Antibody Fv variants against a helix-turn-helix protein from Erysipelotrichales

A surface that mixes charged side chains, exposed backbone and small nonpolar patches poses a chemical problem: a binder must cover the nonpolar atoms while replacing the hydrogen bonds that nearby polar groups make with water. The target here, a DNA-binding helix-turn-helix protein from Erysipelotrichales, presents such a site across its helices and adjoining loops. All structures and outcomes below are computed predictions, and real binding may differ.

The target sequence is: MESNKSTRIRPIPYDKEDKELLKEMGKKINRLRVEKNLTQNELANMAGVHKNFICIIENGVQNPSLLSLYHIIRVLDTSLYEFFGGIYGK

The starting antibody Fv is: VH: QVHLVQSGAEVKKPGASVKVSCKASGYTSTNTMMHWVRQAPGQRLEWMGWIFLRYSVTRYSQKFQDRVTITRDTSASTAYMELSSLRSEDTAVYYCALNGLRFGSGDGQIWGQGTMVTVSS VL: DIVMTQSPDSLAVSLGERATINCKSSQNLLNKNIRKNRLAWYQQKPGQPPKLLFYWGSNRASGVPDRFSGSGSGTDFTLTISSLQAEDVAVYYCHQAYSRQMTFGGGTKVEIK

Predicted starting complex, target first:
Amino acid sequence: MESNKSTRIRPIPYDKEDKELLKEMGKKINRLRVEKNLTQNELANMAGVHKNFICIIENGVQNPSLLSLYHIIRVLDTSLYEFFGGIYGK
Amino acid sequence: QVHLVQSGAEVKKPGASVKVSCKASGYTSTNTMMHWVRQAPGQRLEWMGWIFLRYSVTRYSQKFQDRVTITRDTSASTAYMELSSLRSEDTAVYYCALNGLRFGSGDGQIWGQGTMVTVSS
Amino acid sequence: DIVMTQSPDSLAVSLGERATINCKSSQNLLNKNIRKNRLAWYQQKPGQPPKLLFYWGSNRASGVPDRFSGSGSGTDFTLTISSLQAEDVAVYYCHQAYSRQMTFGGGTKVEIK
């Protein structure tokens, strides 16, 4: 008897660790933005991204592209190294 | 080290405009905000607005929004504050400042030397 | 706009004595998301631009002497100079950045008695 291959294809876009990462990234972006006293719209314009993109990212709903994240965090006066160091290094 | 050097003192008549420049010398990132703050003689400081140097994103004080325009040159090394329809109560020292809000870098706040604008009839 | 009220308007203090400056805001300055009061203190000496002393109420800016302290929360804030020195003669301003329309207090002039 030939072994059955799985016929289930499950698009699981984000597992638990993925969702936690997106939430922590969003919290950190929110915190940094509020520290600089910027509206979400102001940050979006300063980073060259769409109006509602900051809101979506801060709520941990969407996985941003690397360049979109980079453009946002450089407005917030941080680097990719510094930004992620706090998330992973505790 | 970054220094902010402002244009010289000006004497203006009521109804005129004034344009104060603020030039950053030394290294500075264009991913920063420059604030404009004024102080009439013996009076409190008044925030006028800021500009984000990279993309010219601005926020203005509601008190000044009808008369103030904050701009920068194409290199973003120089910012300008223009105040129109001048009145005698606009007599003040006008300051530019980088990092007017505390950012978490080691650079701290940097202020220009101030520009005295006198409005007299 | 958020009104910032300082008291006293002027203060004469003997060298080495304590100077206390109060600032009251018309609205609560505590940002609950970051758990920080959006209140700063500035020192301004004659003919000079302002110098930042404290941000977020009590966080010391670089180079500010230990005799200065910032305290308070919400609507009531205090700047204290524990032992006044001659170089501390200045006008002191509180500043709120809680609203997008930033405002300053009226200032407190500190002099040697």
């Amino acid at each position: 008897m030939e072994s059955n291959k799985s016929t289930r294809i499950r698009p699981i876009p984000y597992d638990k660790e993925d969702k936690e990462l997106l939430k922590e990234m969003g919290k950190k972006i929110n915190r940094l933005r509020v520290e600089k006293n910027l509206t979400q719209n102001e940050l979006a314009n300063m980073a060259g991204v769409h109006k509602n993109f900051i809101c979506i990212i801060e709520n941990g709903v969407q996985n941003p592209s690397l360049l979109s994240l980079y453009h946002i965090i450089r407005v917030l006066d941080t680097s990719l190294y510094e930004f992620f160091g706090g998330i992973y290094g505790k | 080290q970054v220094h902010l050097v402002q244009s010289g003192a000006e004497v203006k008549k009521p109804g005129a405009s004034v344009k104060v420049s603020c030039k950053a010398s030394g290294y500075t990132s264009t991913n920063t905000m420059m604030h404009w703050v004024r102080q009439a003689p013996g009076q409190r400081l008044e925030w006028m607005g800021w500009i984000f140097l990279r993309y010219s994103v601005t926020r203005y004080s509601q008190k000044f929004q009808d008369r103030v325009t904050i701009t920068r040159d194409t290199s973003a090394s120089t910012a300008y504050m223009e105040l129109s329809s001048l009145r005698s109560e606009d007599t003040a020292v006008y300051y530019c400042a980088l990092n007017g809000l505390r950012f978490g870098s080691g650079d701290g706040q940097i202020w220009g030397q101030g520009t005295m604008v006198t409005v007299s009839s | 706009d958020i009104v910032m009220t300082q008291s006293p308007d002027s203060l004469a203090v003997s060298l080495g004595e304590r100077a206390t400056i109060n600032c009251k805001s018309s609205q609560n300055l505590l940002n609950k998301n970051i758990r920080k009061n959006r209140l700063a203190w500035y020192q301004q000496k004659p003919g000079q631009p302002p110098k930042l002393l404290f941000y977020w109420g009590s966080n010391r800016a670089s180079g500010v002497p230990d005799r200065f302290s910032g305290s308070g929360s919400g609507t009531d804030f205090t700047l204290t100079i524990s032992s006044l020195q001659a170089e501390d003669v200045a006008v002191y301003y509180c500043h709120q950045a809680y609203s997008r329309q930033m405002t300053f207090g009226g200032g407190t002039k500190v002099e040697i008695k």

Numbering is sequential along each chain rather than by an antibody scheme. Binder residues are marked heavy or light, and all others belong to the target. At the start, heavy Trp50, Phe52, Tyr55 and Val57 in CDR-H2 cover a patch that includes target Leu38, Met46 and Val75. Heavy Arg59 forms a salt bridge with target Glu42 and a hydrogen bond to the Asn37 backbone. CDR-L1 lies against the helix bearing Val34 and Glu35, while CDR-L3 meets the loop at Asn37 and Thr39. Each variant is made from, and compared with, the best design so far, called the incumbent.

Heavy M33I leaves predicted binding essentially unchanged. Isoleucine rests against target Met46 as methionine does, so either nonpolar side chain appears adequate. The starting design remains the incumbent.

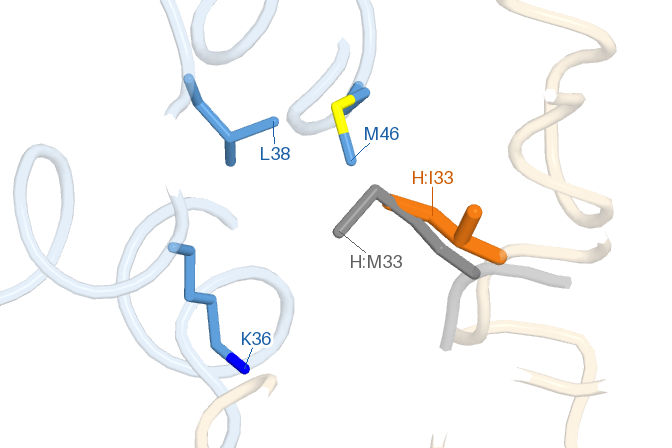
Heavy M33I beside target Lys36, Leu38 and Met46, with the old side chain gray, the new one orange and target residues blue. Only one of the repeated predictions is pictured each time, with dashes for its possible hydrogen bonds; the text counts only contacts that most of the models share.

Heavy F52H makes predicted binding much stronger, and this variant becomes the incumbent. The smaller, more polar ring stays on target Met46 but leaves Val75, which heavy Tyr55 now covers. Heavy Asn31 trades its packing against Arg74 for a hydrogen bond to Asp77, and light Asn33 gains one to target Asn30. Heavy Met33 loses Met46, and light Ser99 loses its backbone bond to Asn37. The gain may come from the surrounding loops settling differently around histidine.

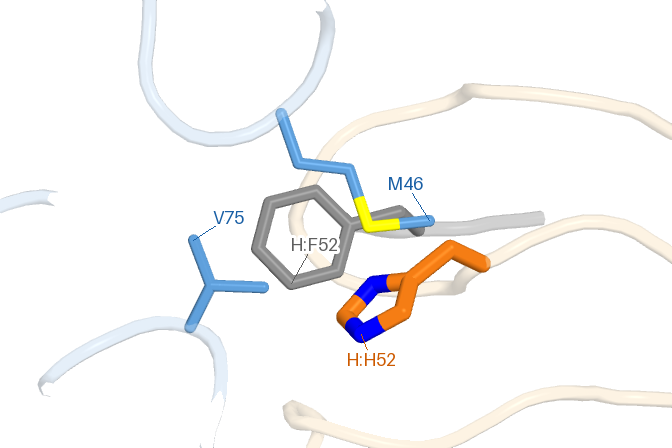
Heavy F52H with target Met46 and Val75.

With heavy R59E and light N33T/I34F, predicted binding is much weaker. The complex cannot be modelled reliably, so only the old contacts offer clues. Glutamate would put a negative charge where heavy Arg59 pairs with target Glu42, and phenylalanine may crowd the helix face that light Ile34 covers. Neither effect is isolated.

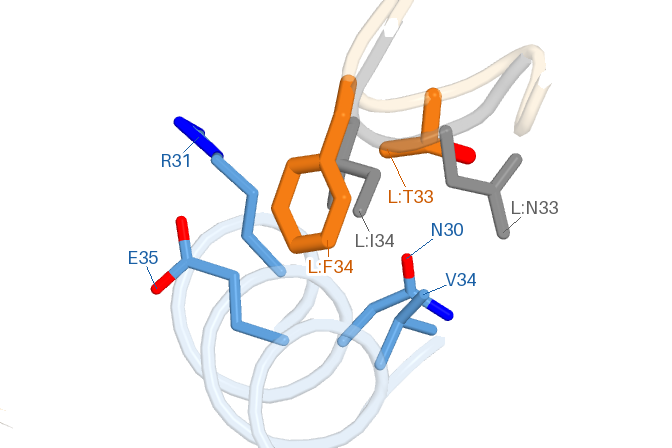
Light N33T/I34F laid onto the incumbent's pose, with target Asn30, Arg31, Val34 and Glu35.

Heavy Y55W/R102L/G104H gives weaker predicted binding. The tryptophan retains target Met46 and Val75 and adds a hydrogen bond to the Met46 backbone. Heavy Leu102 lies against Asn37, where the arginine only grazed Glu35 and Lys36, but light Arg38 loses its packing there. Heavy His104 finds no lasting partner. The new contacts may be outweighed by a disturbance of CDR-H3, which gives up both a positive charge and a flexible glycine.

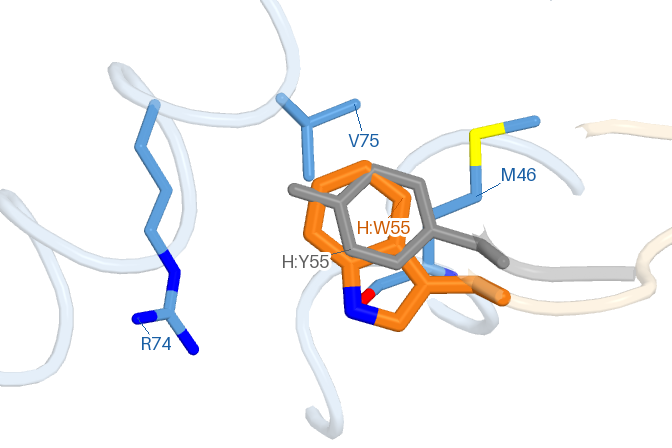
Heavy Y55W with target Met46, Arg74 and Val75.

Heavy R59S/L101Y with light A97I also weakens predicted binding. Serine is too short to keep the arginine's bonds to target Glu42 and Asn37, although light Arg100 leaves Thr39 to take over both. Heavy Tyr101 reaches Lys36 and Asp77, light Ile97 keeps the backbone bond to Asn37, and heavy Trp50 loses Leu38. A plausible reading is that these replacements do not make up for heavy Arg59.

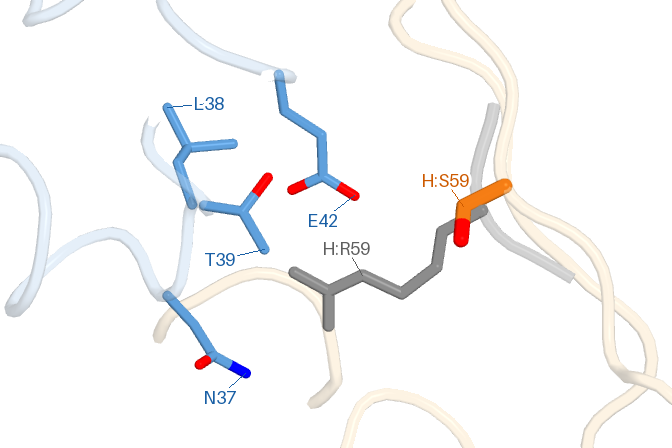
Heavy R59S with target Asn37, Leu38, Thr39 and Glu42.

For heavy H52E with light R35Q/A97S/R100D, predicted binding is far weaker, and no dependable placement emerges. In the incumbent, heavy His52 contacts target Met46 and light Arg100 contacts Thr39, while light Arg35 has no regular partner. The variant is considerably more negative, which probably suits neither the nonpolar Met46 nor the acidic Glu42 nearby.

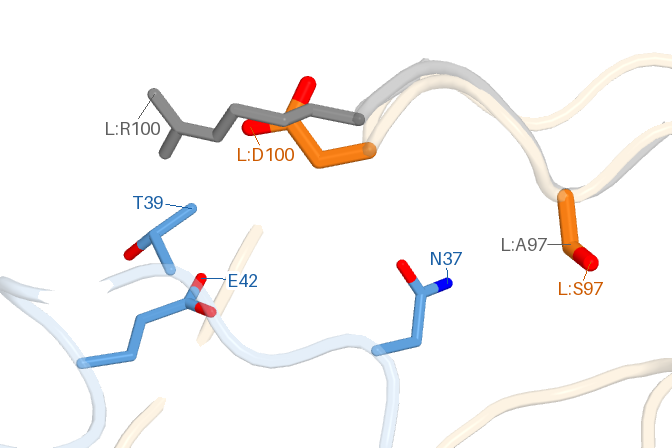
Light A97S/R100D laid onto the incumbent's pose, with target Asn37, Thr39 and Glu42.

Heavy L101P with light N33Y/I34V/R100Q is predicted to bind more weakly. Light Tyr33 only brushes target Asn30, losing the asparagine's hydrogen bond, whereas light Val34 and Gln100 keep their predecessors' partners. Heavy position 101 has no stable contact before or after, though proline could restrict the loop. The contacts do not single out a cause.

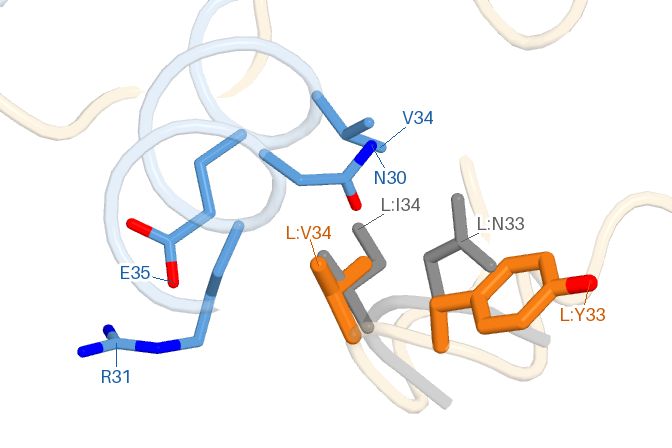
Light N33Y/I34V with target Asn30, Arg31, Val34 and Glu35.

Light A97S alone makes no appreciable difference to predicted binding, and the incumbent stands. This position bonds to target Asn37 through its backbone, which may explain why alanine and serine serve equally well. Heavy Met33 picks up a contact with Leu38 without evident benefit.

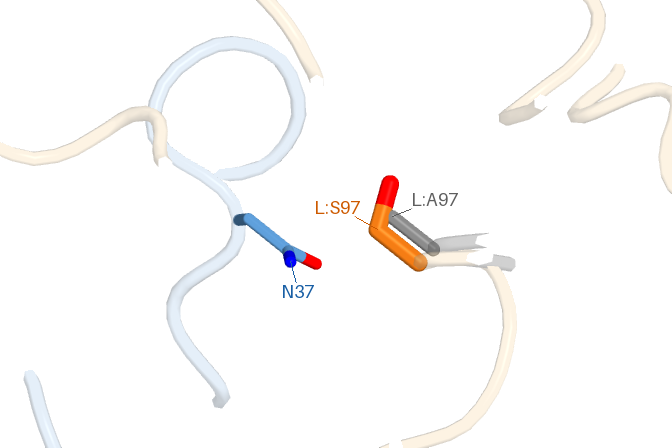
Light A97S with target Asn37.

Heavy S56G with light N33E/A97S/M102Q strengthens predicted binding, and all four mutations pass into the new incumbent. Light Glu33 lies against target Val34 instead of bonding to Asn30. Light Ser97 keeps the backbone bond to Asn37, light Gln102 remains at the fringe of that residue, and heavy position 56 still has no persistent contact. Glycine might ease the CDR-H2 turn, but the contacts do not explain the gain.

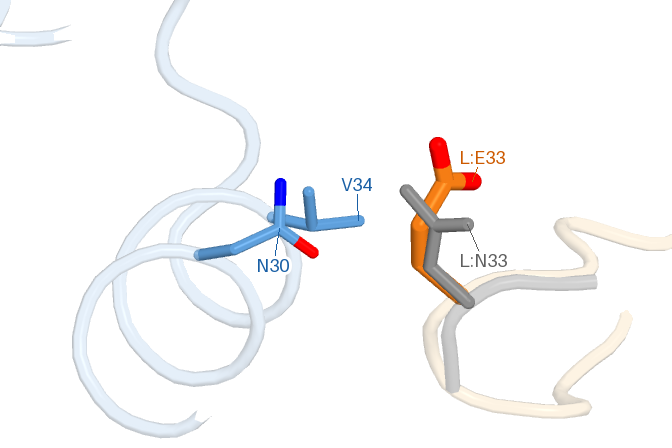
Light N33E with target Asn30 and Val34.

Heavy N31I makes predicted binding much weaker. In the incumbent, this asparagine hydrogen-bonds to target Asp77 and to the backbone of Arg74. Isoleucine, similar in size but without an amide, makes no lasting contact, and a new contact between light Ile34 and target Arg31 does not compensate. As a single mutation, it ties the loss to this position, most likely to its hydrogen bonding.

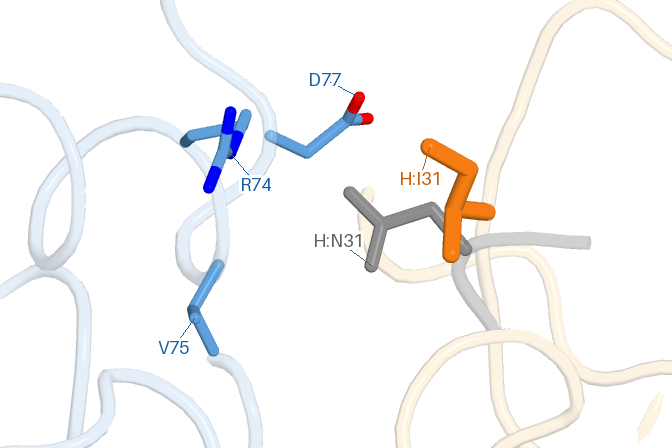
Heavy N31I with target Arg74, Val75 and Asp77.

After heavy S105A, predicted binding is about the same, and the mutation is not kept. Serine only skims target Glu35 and Asn37, and alanine has no regular contact, so the hydroxyl seems to contribute little.

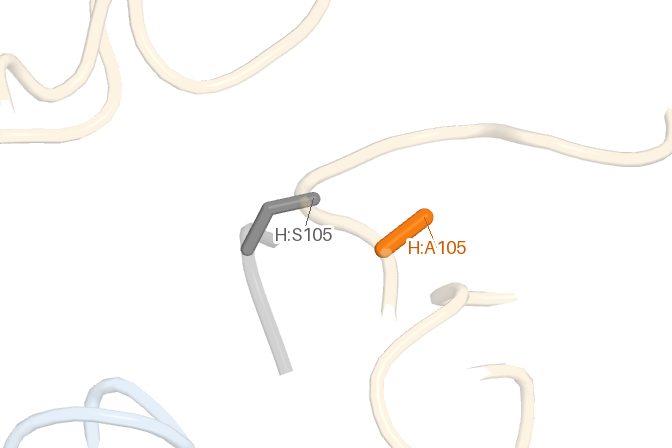
Heavy S105A with the incumbent laid onto the new pose and no target residue close enough to draw.

Heavy W50F/Y55F/V57L/G104N yields much weaker predicted binding. Heavy Trp50 spans target Leu38, Glu42 and Met46, and the smaller phenylalanine holds none of them. Heavy Phe55 preserves the tyrosine's contacts, heavy Leu57 loses Asn45, and heavy Asn104 loses the glycine's marginal approach to target residues 35 to 37. Removal of the broad indole surface is the likeliest cause, although it is not tested alone.

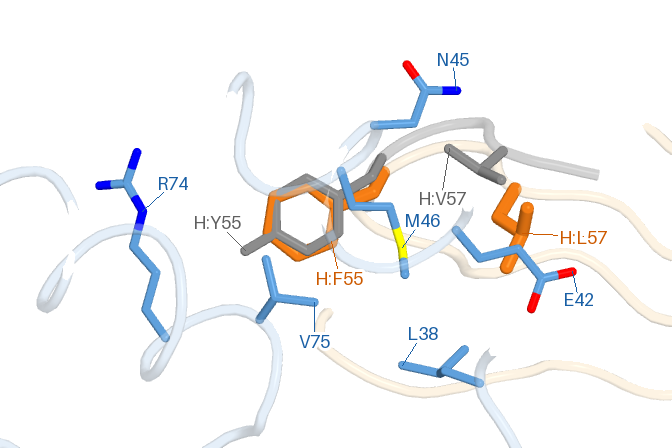
Heavy Y55F/V57L with target Leu38, Glu42, Asn45, Met46, Arg74 and Val75.

Heavy V57P/R59F/F103L with light E33A likewise leaves predicted binding far weaker. Phenylalanine cannot reproduce the bonds from heavy Arg59 to target Glu42 and Asn37. Heavy Pro57 retains only Met46, and heavy Trp50 loses that residue, suggesting wider disruption of CDR-H2. Heavy Leu103 gives up just a faint contact, and light Ala33 still meets target Val34. Light Arg100 again bonds to the Asn37 backbone without rescuing the variant.

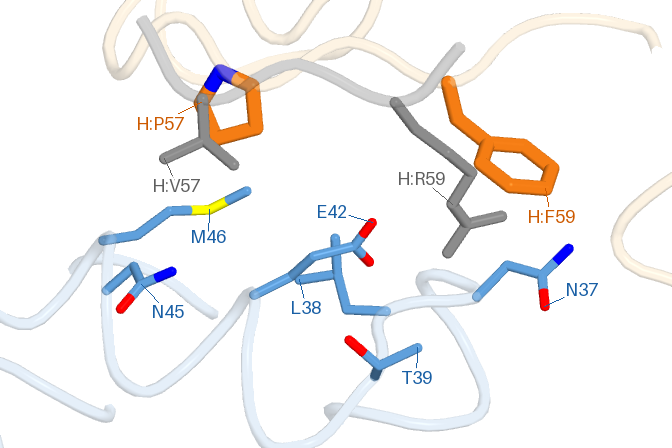
Heavy V57P/R59F with target Asn37, Leu38, Thr39, Glu42, Asn45 and Met46.

Heavy M33I/N99A/L101K gives stronger predicted binding and becomes the incumbent. The mutated residues hardly engage the target, with only heavy Lys101 grazing Lys36 and Asp77. However, heavy Phe103 now settles against target Lys36 and Leu38, and the backbone of heavy Gly104 bonds to Asn37, so the benefit may come from repositioning CDR-H3. Heavy Asn31 loses its bond to Asp77 but keeps the one to the Arg74 backbone.

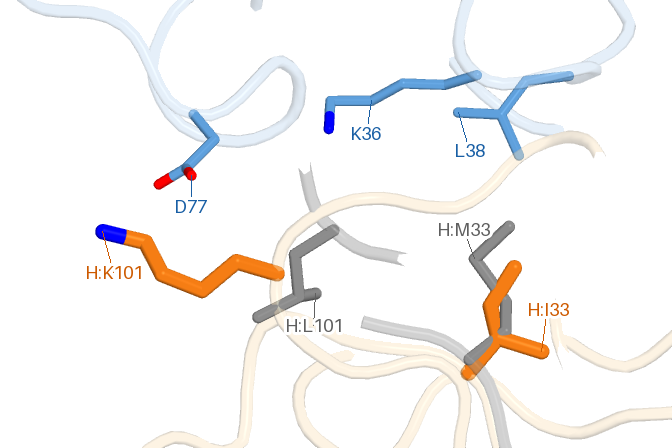
Heavy M33I/L101K with target Lys36, Leu38 and Asp77.

With heavy N31L/G104S and light R38K/R100N, predicted binding is much weaker. The binder shifts, and every mutated position disengages. Heavy Asn31 had held target Arg74, heavy Gly104 had held Asn37, light Arg38 had held Val34 and Asn37, and light Arg100 had held Thr39 and Glu42. Heavy Phe103, light Glu33 and light Ser97 lose contacts too. Changing several polar anchors together probably unseats the binder, but their shares cannot be separated.

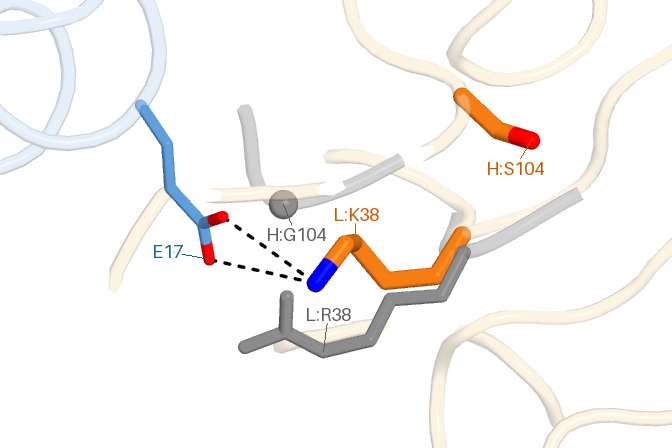
Light R38K and heavy G104S with target Glu17, the incumbent laid onto the new pose.

The best design overall carries heavy M33I/F52H/S56G/N99A/L101K and light N33E/A97S/M102Q. Its predicted binding is much stronger than that of the start, and its interface is modelled with confidence.

Its sequence is: VH: QVHLVQSGAEVKKPGASVKVSCKASGYTSTNTIMHWVRQAPGQRLEWMGWIHLRYGVTRYSQKFQDRVTITRDTSASTAYMELSSLRSEDTAVYYCALAGKRFGSGDGQIWGQGTMVTVSS VL: DIVMTQSPDSLAVSLGERATINCKSSQNLLNKEIRKNRLAWYQQKPGQPPKLLFYWGSNRASGVPDRFSGSGSGTDFTLTISSLQAEDVAVYYCHQSYSRQQTFGGGTKVEIK

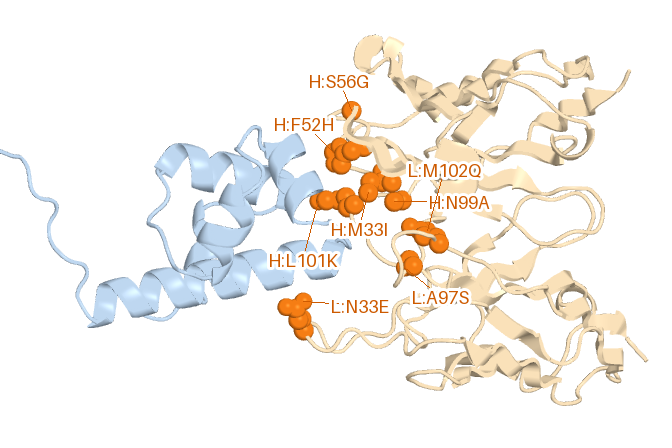
The whole final complex, with the target pale blue, the binder pale orange and side chains that differ from the start as orange spheres.

The predictions favor a binder that covers the target's Leu38, Met46 and Val75 patch with a broad aromatic residue at heavy 50, histidine rather than phenylalanine at heavy 52, an aromatic ring at heavy 55 and a compact valine at heavy 57. Around this patch they favor polar anchors: asparagine at heavy 31 for the Arg74 backbone, arginine at heavy 59 and light 100 for Glu42, and arginine at light 38 for the target's Val34 backbone. Target Asn37 takes backbone hydrogen bonds from light 97 and heavy Gly104, while heavy Phe103 and light Ile34 supply nonpolar contact nearby. The preferences at heavy 31 and 52 rest on single mutations, and the rest are inferred from contacts and combined changes.

The predictions argue against a nonpolar residue at heavy 31. Less directly, they argue against a smaller ring at heavy 50, replacing heavy Arg59 or Gly104, placing acidic side chains opposite target Glu42, and introducing proline at heavy 57 or 101.